The target is adenylate kinase from Malpighiales.

Target sequence: MGTTGMNAKVSNEISVEKKPKKVAIILGGPGSGKGTQCARISKEFGYTHLSSGEILRKESRSQSDKAEMIGKMLKEGALVPPDVTVPLVVKAMDESKDTKFVFDGFPRDEETRSLFEEITKIDPELVLYFDCPDEVMEKRSLSRKEDRDDDVLETIRGRIKVFHDSTRPVINYYEQKGKLWKVDARKSKEEVYEAVKVFFILQEYDKANCCHIL

Starting minibinder: QKVFEEFDEIIKIMKKLAQNVDEEEAEEFEEEFDEAAEIFGKAKKIMKEKKKEKDEEDKEEAKKKYKKSMKKFVKKLKELIKKIQKYQSKQQ

Modelled complex:
Amino acid sequence: MGTTGMNAKVSNEISVEKKPKKVAIILGGPGSGKGTQCARISKEFGYTHLSSGEILRKESRSQSDKAEMIGKMLKEGALVPPDVTVPLVVKAMDESKDTKFVFDGFPRDEETRSLFEEITKIDPELVLYFDCPDEVMEKRSLSRKEDRDDDVLETIRGRIKVFHDSTRPVINYYEQKGKLWKVDARKSKEEVYEAVKVFFILQEYDKANCCHIL
Amino acid sequence: QKVFEEFDEIIKIMKKLAQNVDEEEAEEFEEEFDEAAEIFGKAKKIMKEKKKEKDEEDKEEAKKKYKKSMKKFVKKLKELIKKIQKYQSKQQ
Repeated sequence: MGTTGMNAKVSNEISVEKKPKKVAIILGGPGSGKGTQCARISKEFGYTHLSSGEILRKESRSQSDKAEMIGKMLKEGALVPPDVTVPLVVKAMDESKDTKFVFDGFPRDEETRSLFEEITKIDPELVLYFDCPDEVMEKRSLSRKEDRDDDVLETIRGRIKVFHDSTRPVINYYEQKGKLWKVDARKSKEEVYEAVKVFFILQEYDKANCCHIL
Repeated sequence: QKVFEEFDEIIKIMKKLAQNVDEEEAEEFEEEFDEAAEIFGKAKKIMKEKKKEKDEEDKEEAKKKYKKSMKKFVKKLKELIKKIQKYQSKQQ
């Protein structure tokens, strides 16, 4: 352990530590209502909403040398590789001045989850699973009026398949860690938000260490 | 206060989620909610007494007691919501 002098020097130069980042994750198939609920969470609780779908769509329209590949994979409903997706999500976090993030549909497979946690050392505060039948997800996705290139039926079905094949193991991982909460996403947007609100209020209070004394 | 109003709303939502359970489970959940309400009531009382304190050291002591009571309350609510979700999973 010949690093005692180096640790003291580093501590002196960065004595004002940056605030740790907090992440809440919302997982569910396409059309399960993730984006709607994340927007409400962002407004009410001050989380920055990061949608991997929106990040990837933005990159697919950029001058990036990966833009064409990303666009094709999004159109097919396929998962974009972790070594592309994780850096883009991390970049979006770093460009933000905020310390609280709600991830919308990220991570979508075990390799992506593992890489993100390894790089950032962030363990999410909570993970919500929006439980929704496939046919409800299809119907909601087809009726979405956001003019997305990837909202055609074949792409939607590909994403539902990816959810079952690849994202379910992520859900199981967080369930085993005791961080997973299920939400019945068949309910109305307001009913779903009522349930979502419970988890965020409980989590925010635990984090704040009960500092609201008037 | 906003915090107390938010937790009152949370208890309402959790009671709604615990509806449609059998009689034995309903009695158990009612007992759990009563225990949570008692802990919450203690925290509210501590906050009220803290507001009356003029001495800075006594205010800080009351703040610590309030934090402990609210942590206990939140822990109780987290345990209860897990039980409710476990029951709901059986009903699917």

All the structures here are computed, and every verdict on binding comes from a prediction about the interface rather than a measurement.

The first candidate changes the binder's first helix with I10→V, and predicted affinity rises. Valine sits against the target's V198 and I201, just as isoleucine did. With the partners unchanged, one inference is that this hydrophobic spot is more comfortable with one less carbon. This becomes the best design so far.

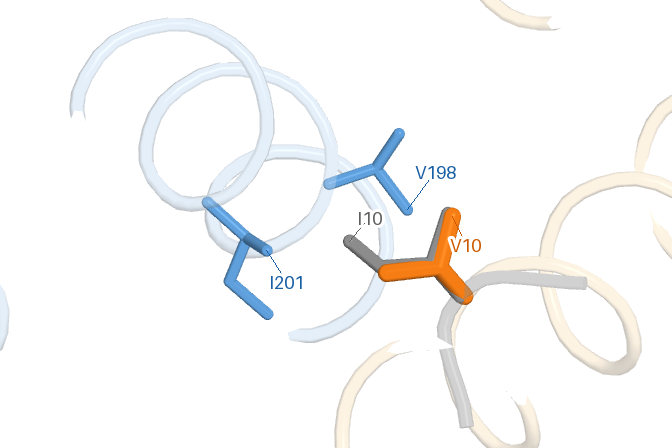
I10→V beside the target's V198 and I201, with the old side chain in gray, the new one in orange and target residues in blue. Dashes in these pictures mark polar contacts in a single prediction; the text goes by what most predictions agree on, which may be fewer bonds.

Next comes K63→Y, in the binder's third helix, which leaves predicted binding about the same. Lysine only grazes the target's I213, and tyrosine only grazes H212. The position seems too peripheral for the swap to matter, and K63 stays.

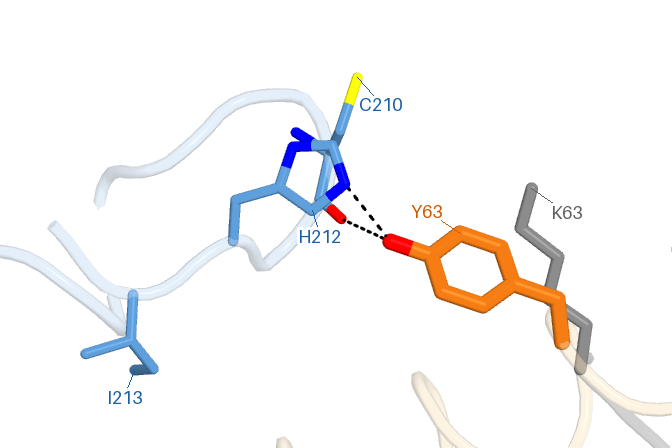
K63→Y with the target's C210, H212 and I213.

With E6→F + E9→Y + I81→Y, the binder is far less likely to bind, by the model. F6 finds no lasting partner, and Y9 rests against the target's K197 without the salt bridge that glutamate made. Y81 meets the same target residues as before, W181 and F199, but brings a bulky ring and a hydroxyl to a hydrophobic patch. Lost charge pairing and crowding could both contribute, and none of the changes is kept.

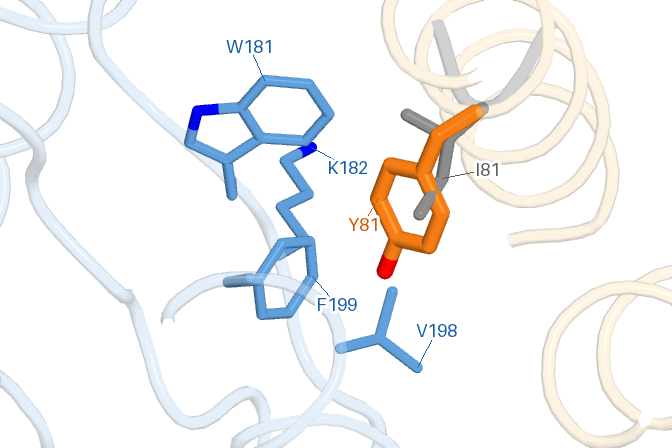
I81→Y with the target's W181, K182, V198 and F199.

V10→I + V74→L is strongly disfavored by the calculation against the best design so far. I10 undoes the earlier gain, while L74 still lies against the target's Y205. Elsewhere, the binder's M70 loses Y205 and its K78 loses the target's L202, although the first helix picks up contacts. The two larger side chains may alter how the helices settle, so both valines stay.

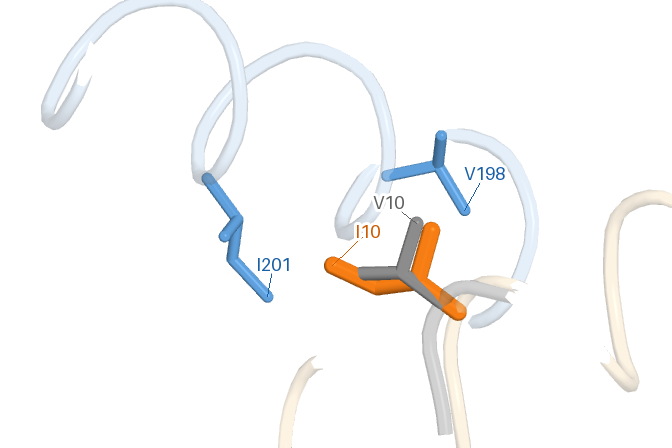
V10→I with the target's V198 and I201.

For V10→I + I13→V + K71→R, the predicted effect is negative. The binder's positions 10 and 13 keep their partners among the target's E194, V198 and I201, and R71 only brushes the target's N209 and C210. These contacts explain little, though the result fits the earlier preference for valine at 10. The candidate is set aside.

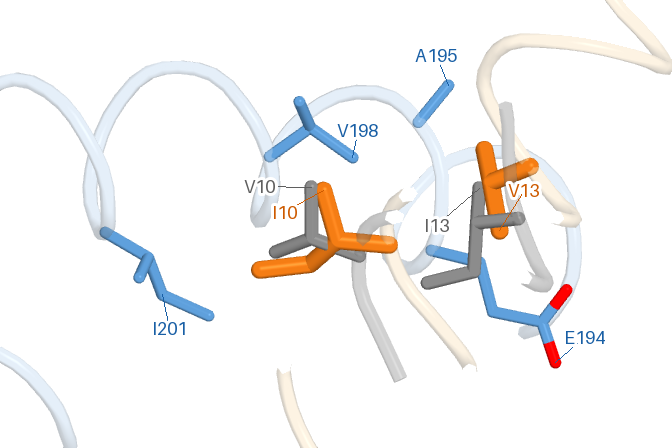
I13→V and V10→I with the target's E194, A195, V198 and I201.

Predicted affinity falls with I13→M + K78→S. Methionine adds the target's A195 to its neighbors, but the binder's nearby M14 loses V198, and its K16 loses a salt bridge to E194. In the third helix, serine hardly reaches the target's L202 and D206, where lysine made close contact and paired with the aspartate. Either set of losses could account for the drop, and neither change is adopted.

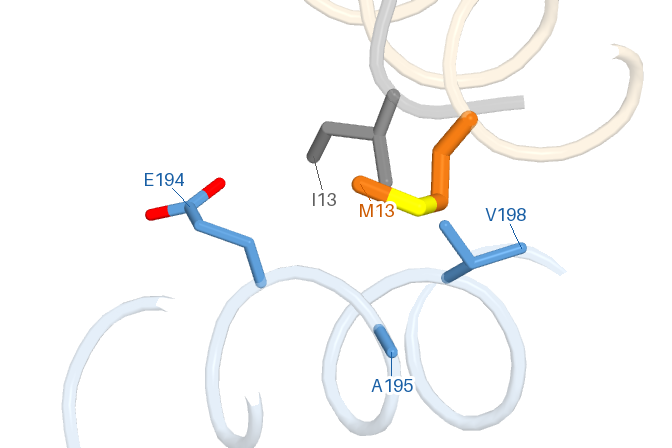
I13→M with the target's E194, A195 and V198.

The calculation disfavors V3→A + E9→D + K71→M. Alanine gives up a faint contact with the target's Y205, and M71 is as marginal beside N209 as lysine was. The clearest loss is the salt bridge to the target's K197: aspartate has the same charge as glutamate, but is apparently too short to reach. The best design so far stands.

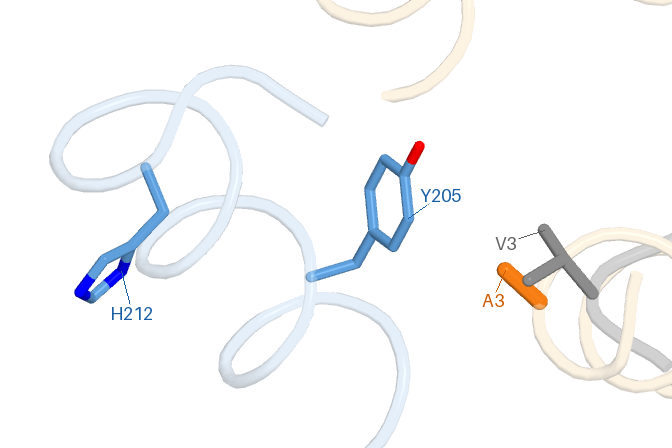
V3→A with the target's Y205 and H212.

V3→E + K67→R + V74→K makes binding less likely, by the model. E3 now leans on the target's Y205, R67 meets C211, and K74 forms a hydrogen bond to the backbone of Y205. However, the binder shifts on the target, pulling its M70 off Y205 and its K78 off L202. The new contacts seem not to repay that rearrangement, and the changes are dropped.

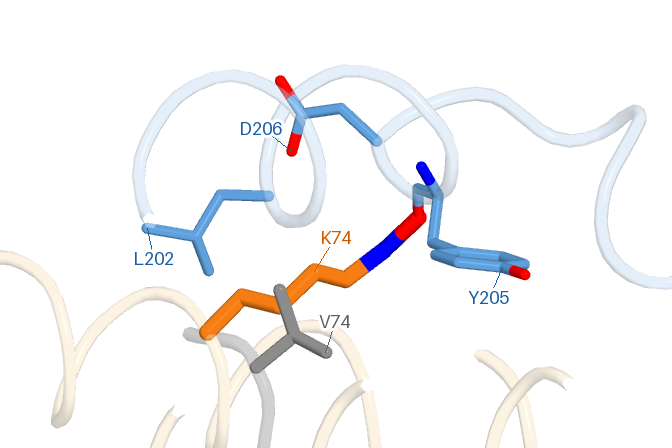
V74→K with the target's L202, Y205 and D206.

The predicted effect of F7→I + Q85→K is strongly negative. The model can no longer place the binder reliably, so only the old contacts offer clues. F7 lay against the target's I201 and Y205, while Q85 touched W181 and hydrogen-bonded to the backbone of K182. Isoleucine may fit poorly where the ring was, and lysine would put a positive charge near the target's K182. The two effects cannot be separated, and both original residues remain.

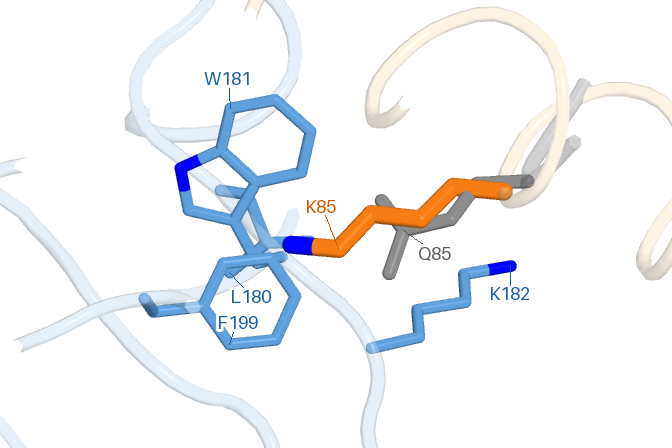
Q85→K laid onto the earlier design's pose, with the target's L180, W181, K182 and F199.

With F7→L + M14→V, predicted affinity falls. Leucine keeps the target's Y205 but loses I201, and valine only skims V198, which methionine contacted fully. Both replacements are still hydrophobic, so the trouble may be reduced reach across this target helix. Neither is carried forward.

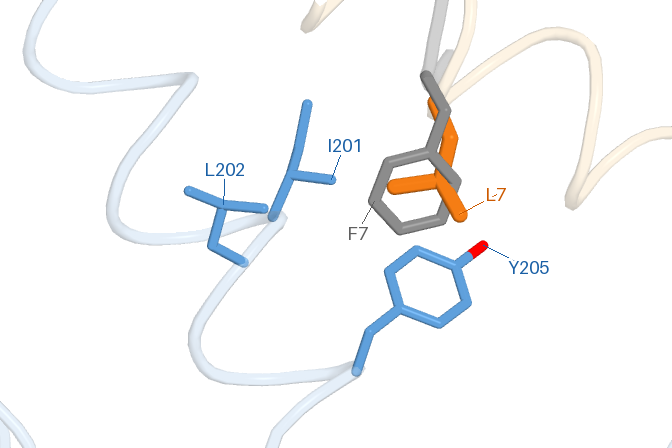
F7→L with the target's I201, L202 and Y205.

E9→K + K78→Q is disfavored by the calculation. K9 now shares the charge of the target's K197 and makes no stable contact. Q78 stays against the target's L202 and D206 but cannot form a salt bridge. Two charge pairs are gone with nothing new in return, a plausible reason for the result, and the candidate is discarded.

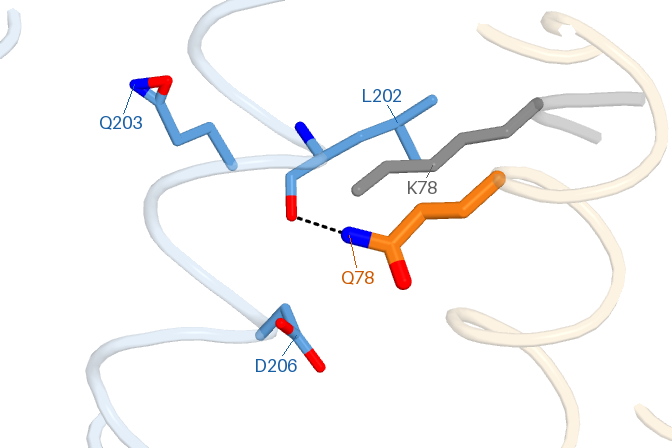
K78→Q with the target's L202, Q203 and D206.

A binder carrying V74→A + S89→T is less likely to bind, by the model. Alanine still meets the target's Y205, and threonine, like serine, is only just within reach of K182. The contacts show no clear cause, though alanine offers the tyrosine ring less surface. The best design so far is unchanged.

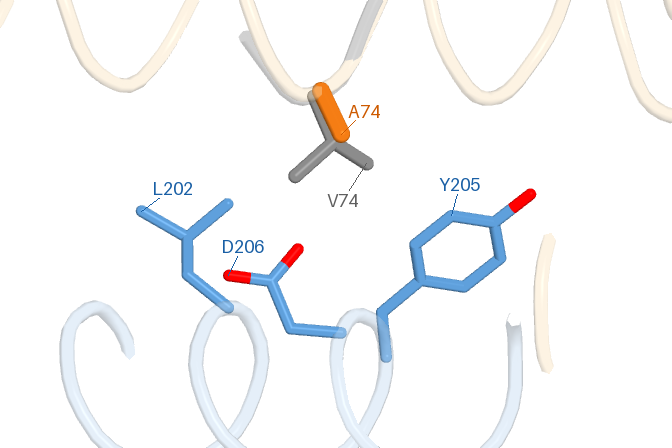
V74→A with the target's L202, Y205 and D206.

Predicted affinity rises with M70→L + K82→R + S89→D. R82 keeps lysine's contact with the target's W181 and adds hydrogen bonds to the backbone of G178 and L180, a job that suits arginine's several donors. D89 turns a glancing contact with the target's K182 into a salt bridge. L70 touches the target's C210 instead of Y205, and the binder's M14 loses V198. The polar links around the target's strand are an appealing explanation, but no change is tested alone. All three enter the new best design so far.

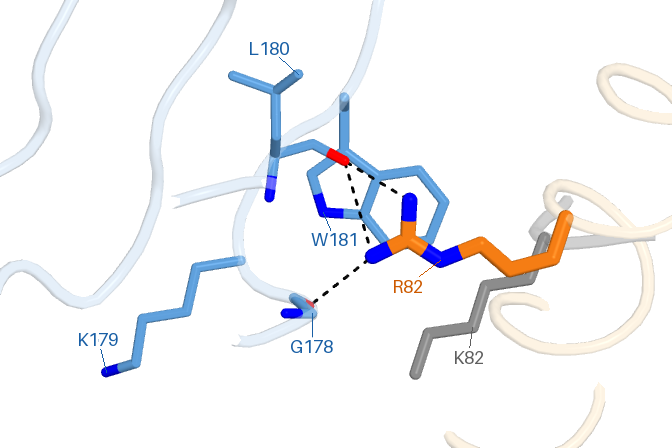
K82→R with the target's G178, K179, L180 and W181.

On that background, F7→M has no clear predicted effect. Methionine holds on to the target's Y205 and exchanges I201 for L202. An aromatic ring is apparently not essential here, perhaps because a long, flexible hydrophobic chain can cover similar ground. With nothing gained, F7 stays.

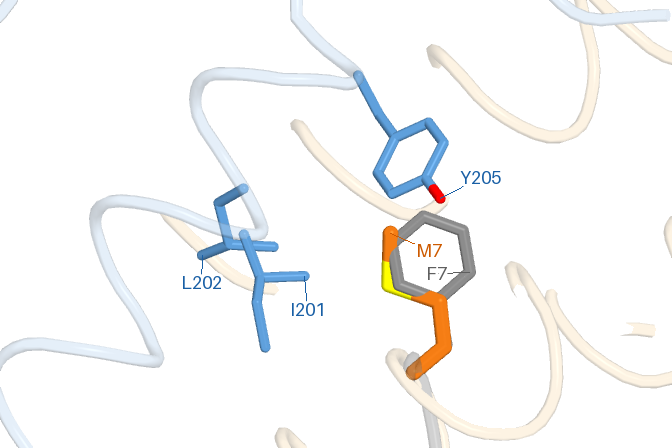
F7→M with the target's I201, L202 and Y205.

The calculation favors K78→Y + I81→L. Tyrosine gives up the salt bridge to the target's D206 but lies against W181 and L202, as lysine did in the best design so far. Leucine keeps the target's W181 and F199 and also reaches V198, while the binder's Q85 gains contact with W181. Together they seem to cover the hydrophobic patch better, which suggests the charge pair at 78 is dispensable when something else compensates. Both changes are carried forward.

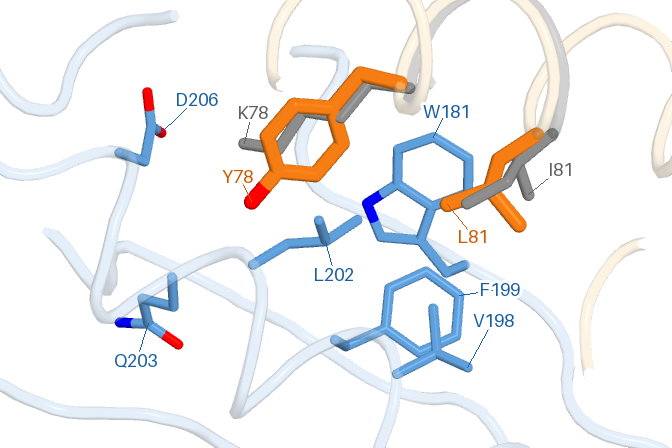
K78→Y and I81→L with the target's W181, V198, F199, L202, Q203 and D206.

For K71→R + L81→F, the predicted effect is negative. R71 makes only faint contact with the target's K207 and C210. F81 has the same partners as leucine, the target's W181, V198 and F199, but the binder's Q85 loses its close fit against W181. A ring at 81 may be too bulky, as the earlier tyrosine also suggested, though neither is tried alone. K71 and L81 stay.

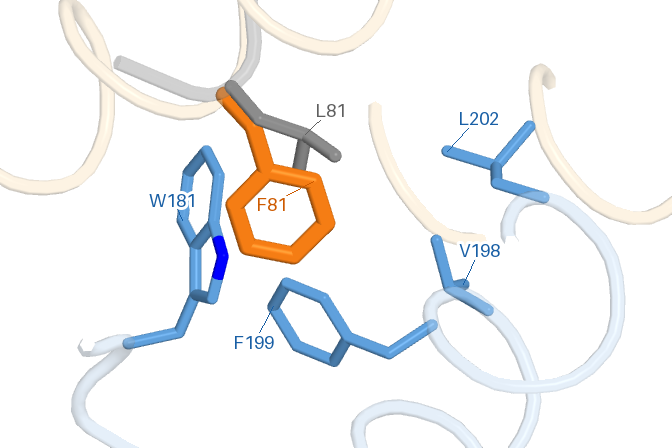
L81→F with the target's W181, V198, F199 and L202.

Q85→W lowers predicted affinity. Tryptophan preserves the hydrogen bond to the backbone of the target's K182, stays against W181 and reaches F199. But it loses glutamine's other contact with K182, and the binder's Y78 comes away from W181. The large ring seems to disturb its neighbors more than it helps, so glutamine remains.

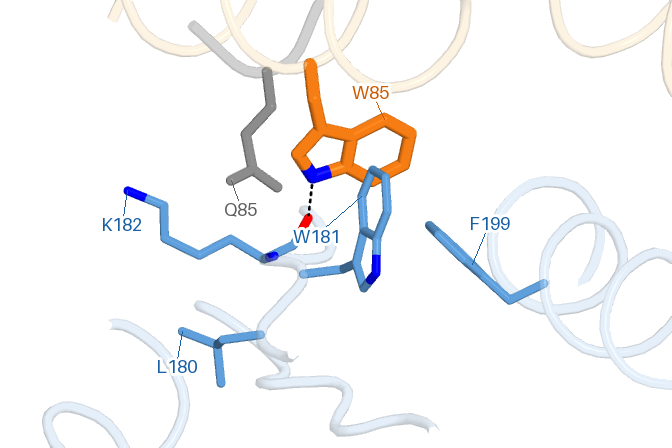
Q85→W with the target's L180, W181, K182 and F199.

The best design overall therefore carries I10→V + M70→L + K78→Y + I81→L + K82→R + S89→D. By the model, it is far more likely to bind than the starting design, and its interface is predicted with confidence.

Final sequence: QKVFEEFDEVIKIMKKLAQNVDEEEAEEFEEEFDEAAEIFGKAKKIMKEKKKEKDEEDKEEAKKKYKKSLKKFVKKLYELLRKIQKYQDKQQ

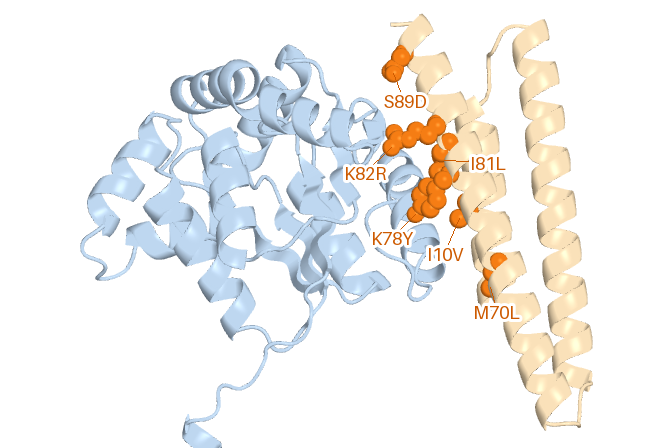
The whole final complex, with the target in pale blue, the binder in pale orange and side chains that differ from the start as orange spheres.

The predictions favor a binder that covers the target's W181, V198, F199, I201, L202 and Y205 with hydrophobic side chains of well-matched size. In the binder's first helix, that means phenylalanine or methionine at 7, valine rather than isoleucine at 10, and isoleucine retained at 13. In the third helix, L77 and Y78 meet the target's L202, while leucine at 81 spans W181, V198 and F199.

Around this core, the favored design places polar groups that can reach their partners. The binder's E9, K16 and D89 pair with the target's K197, E194 and K182, respectively. Its R82 and Q85 hydrogen-bond to the target's backbone at G178, L180 and K182.

The calculation disfavors tryptophan at 85, and candidates that put a ring at 81, replace E9 or V74, or shorten 78 also fare worse, though those changes always come with others. For this target, the predictions favor a snug fit over added bulk, and new contacts that leave their neighbors in place.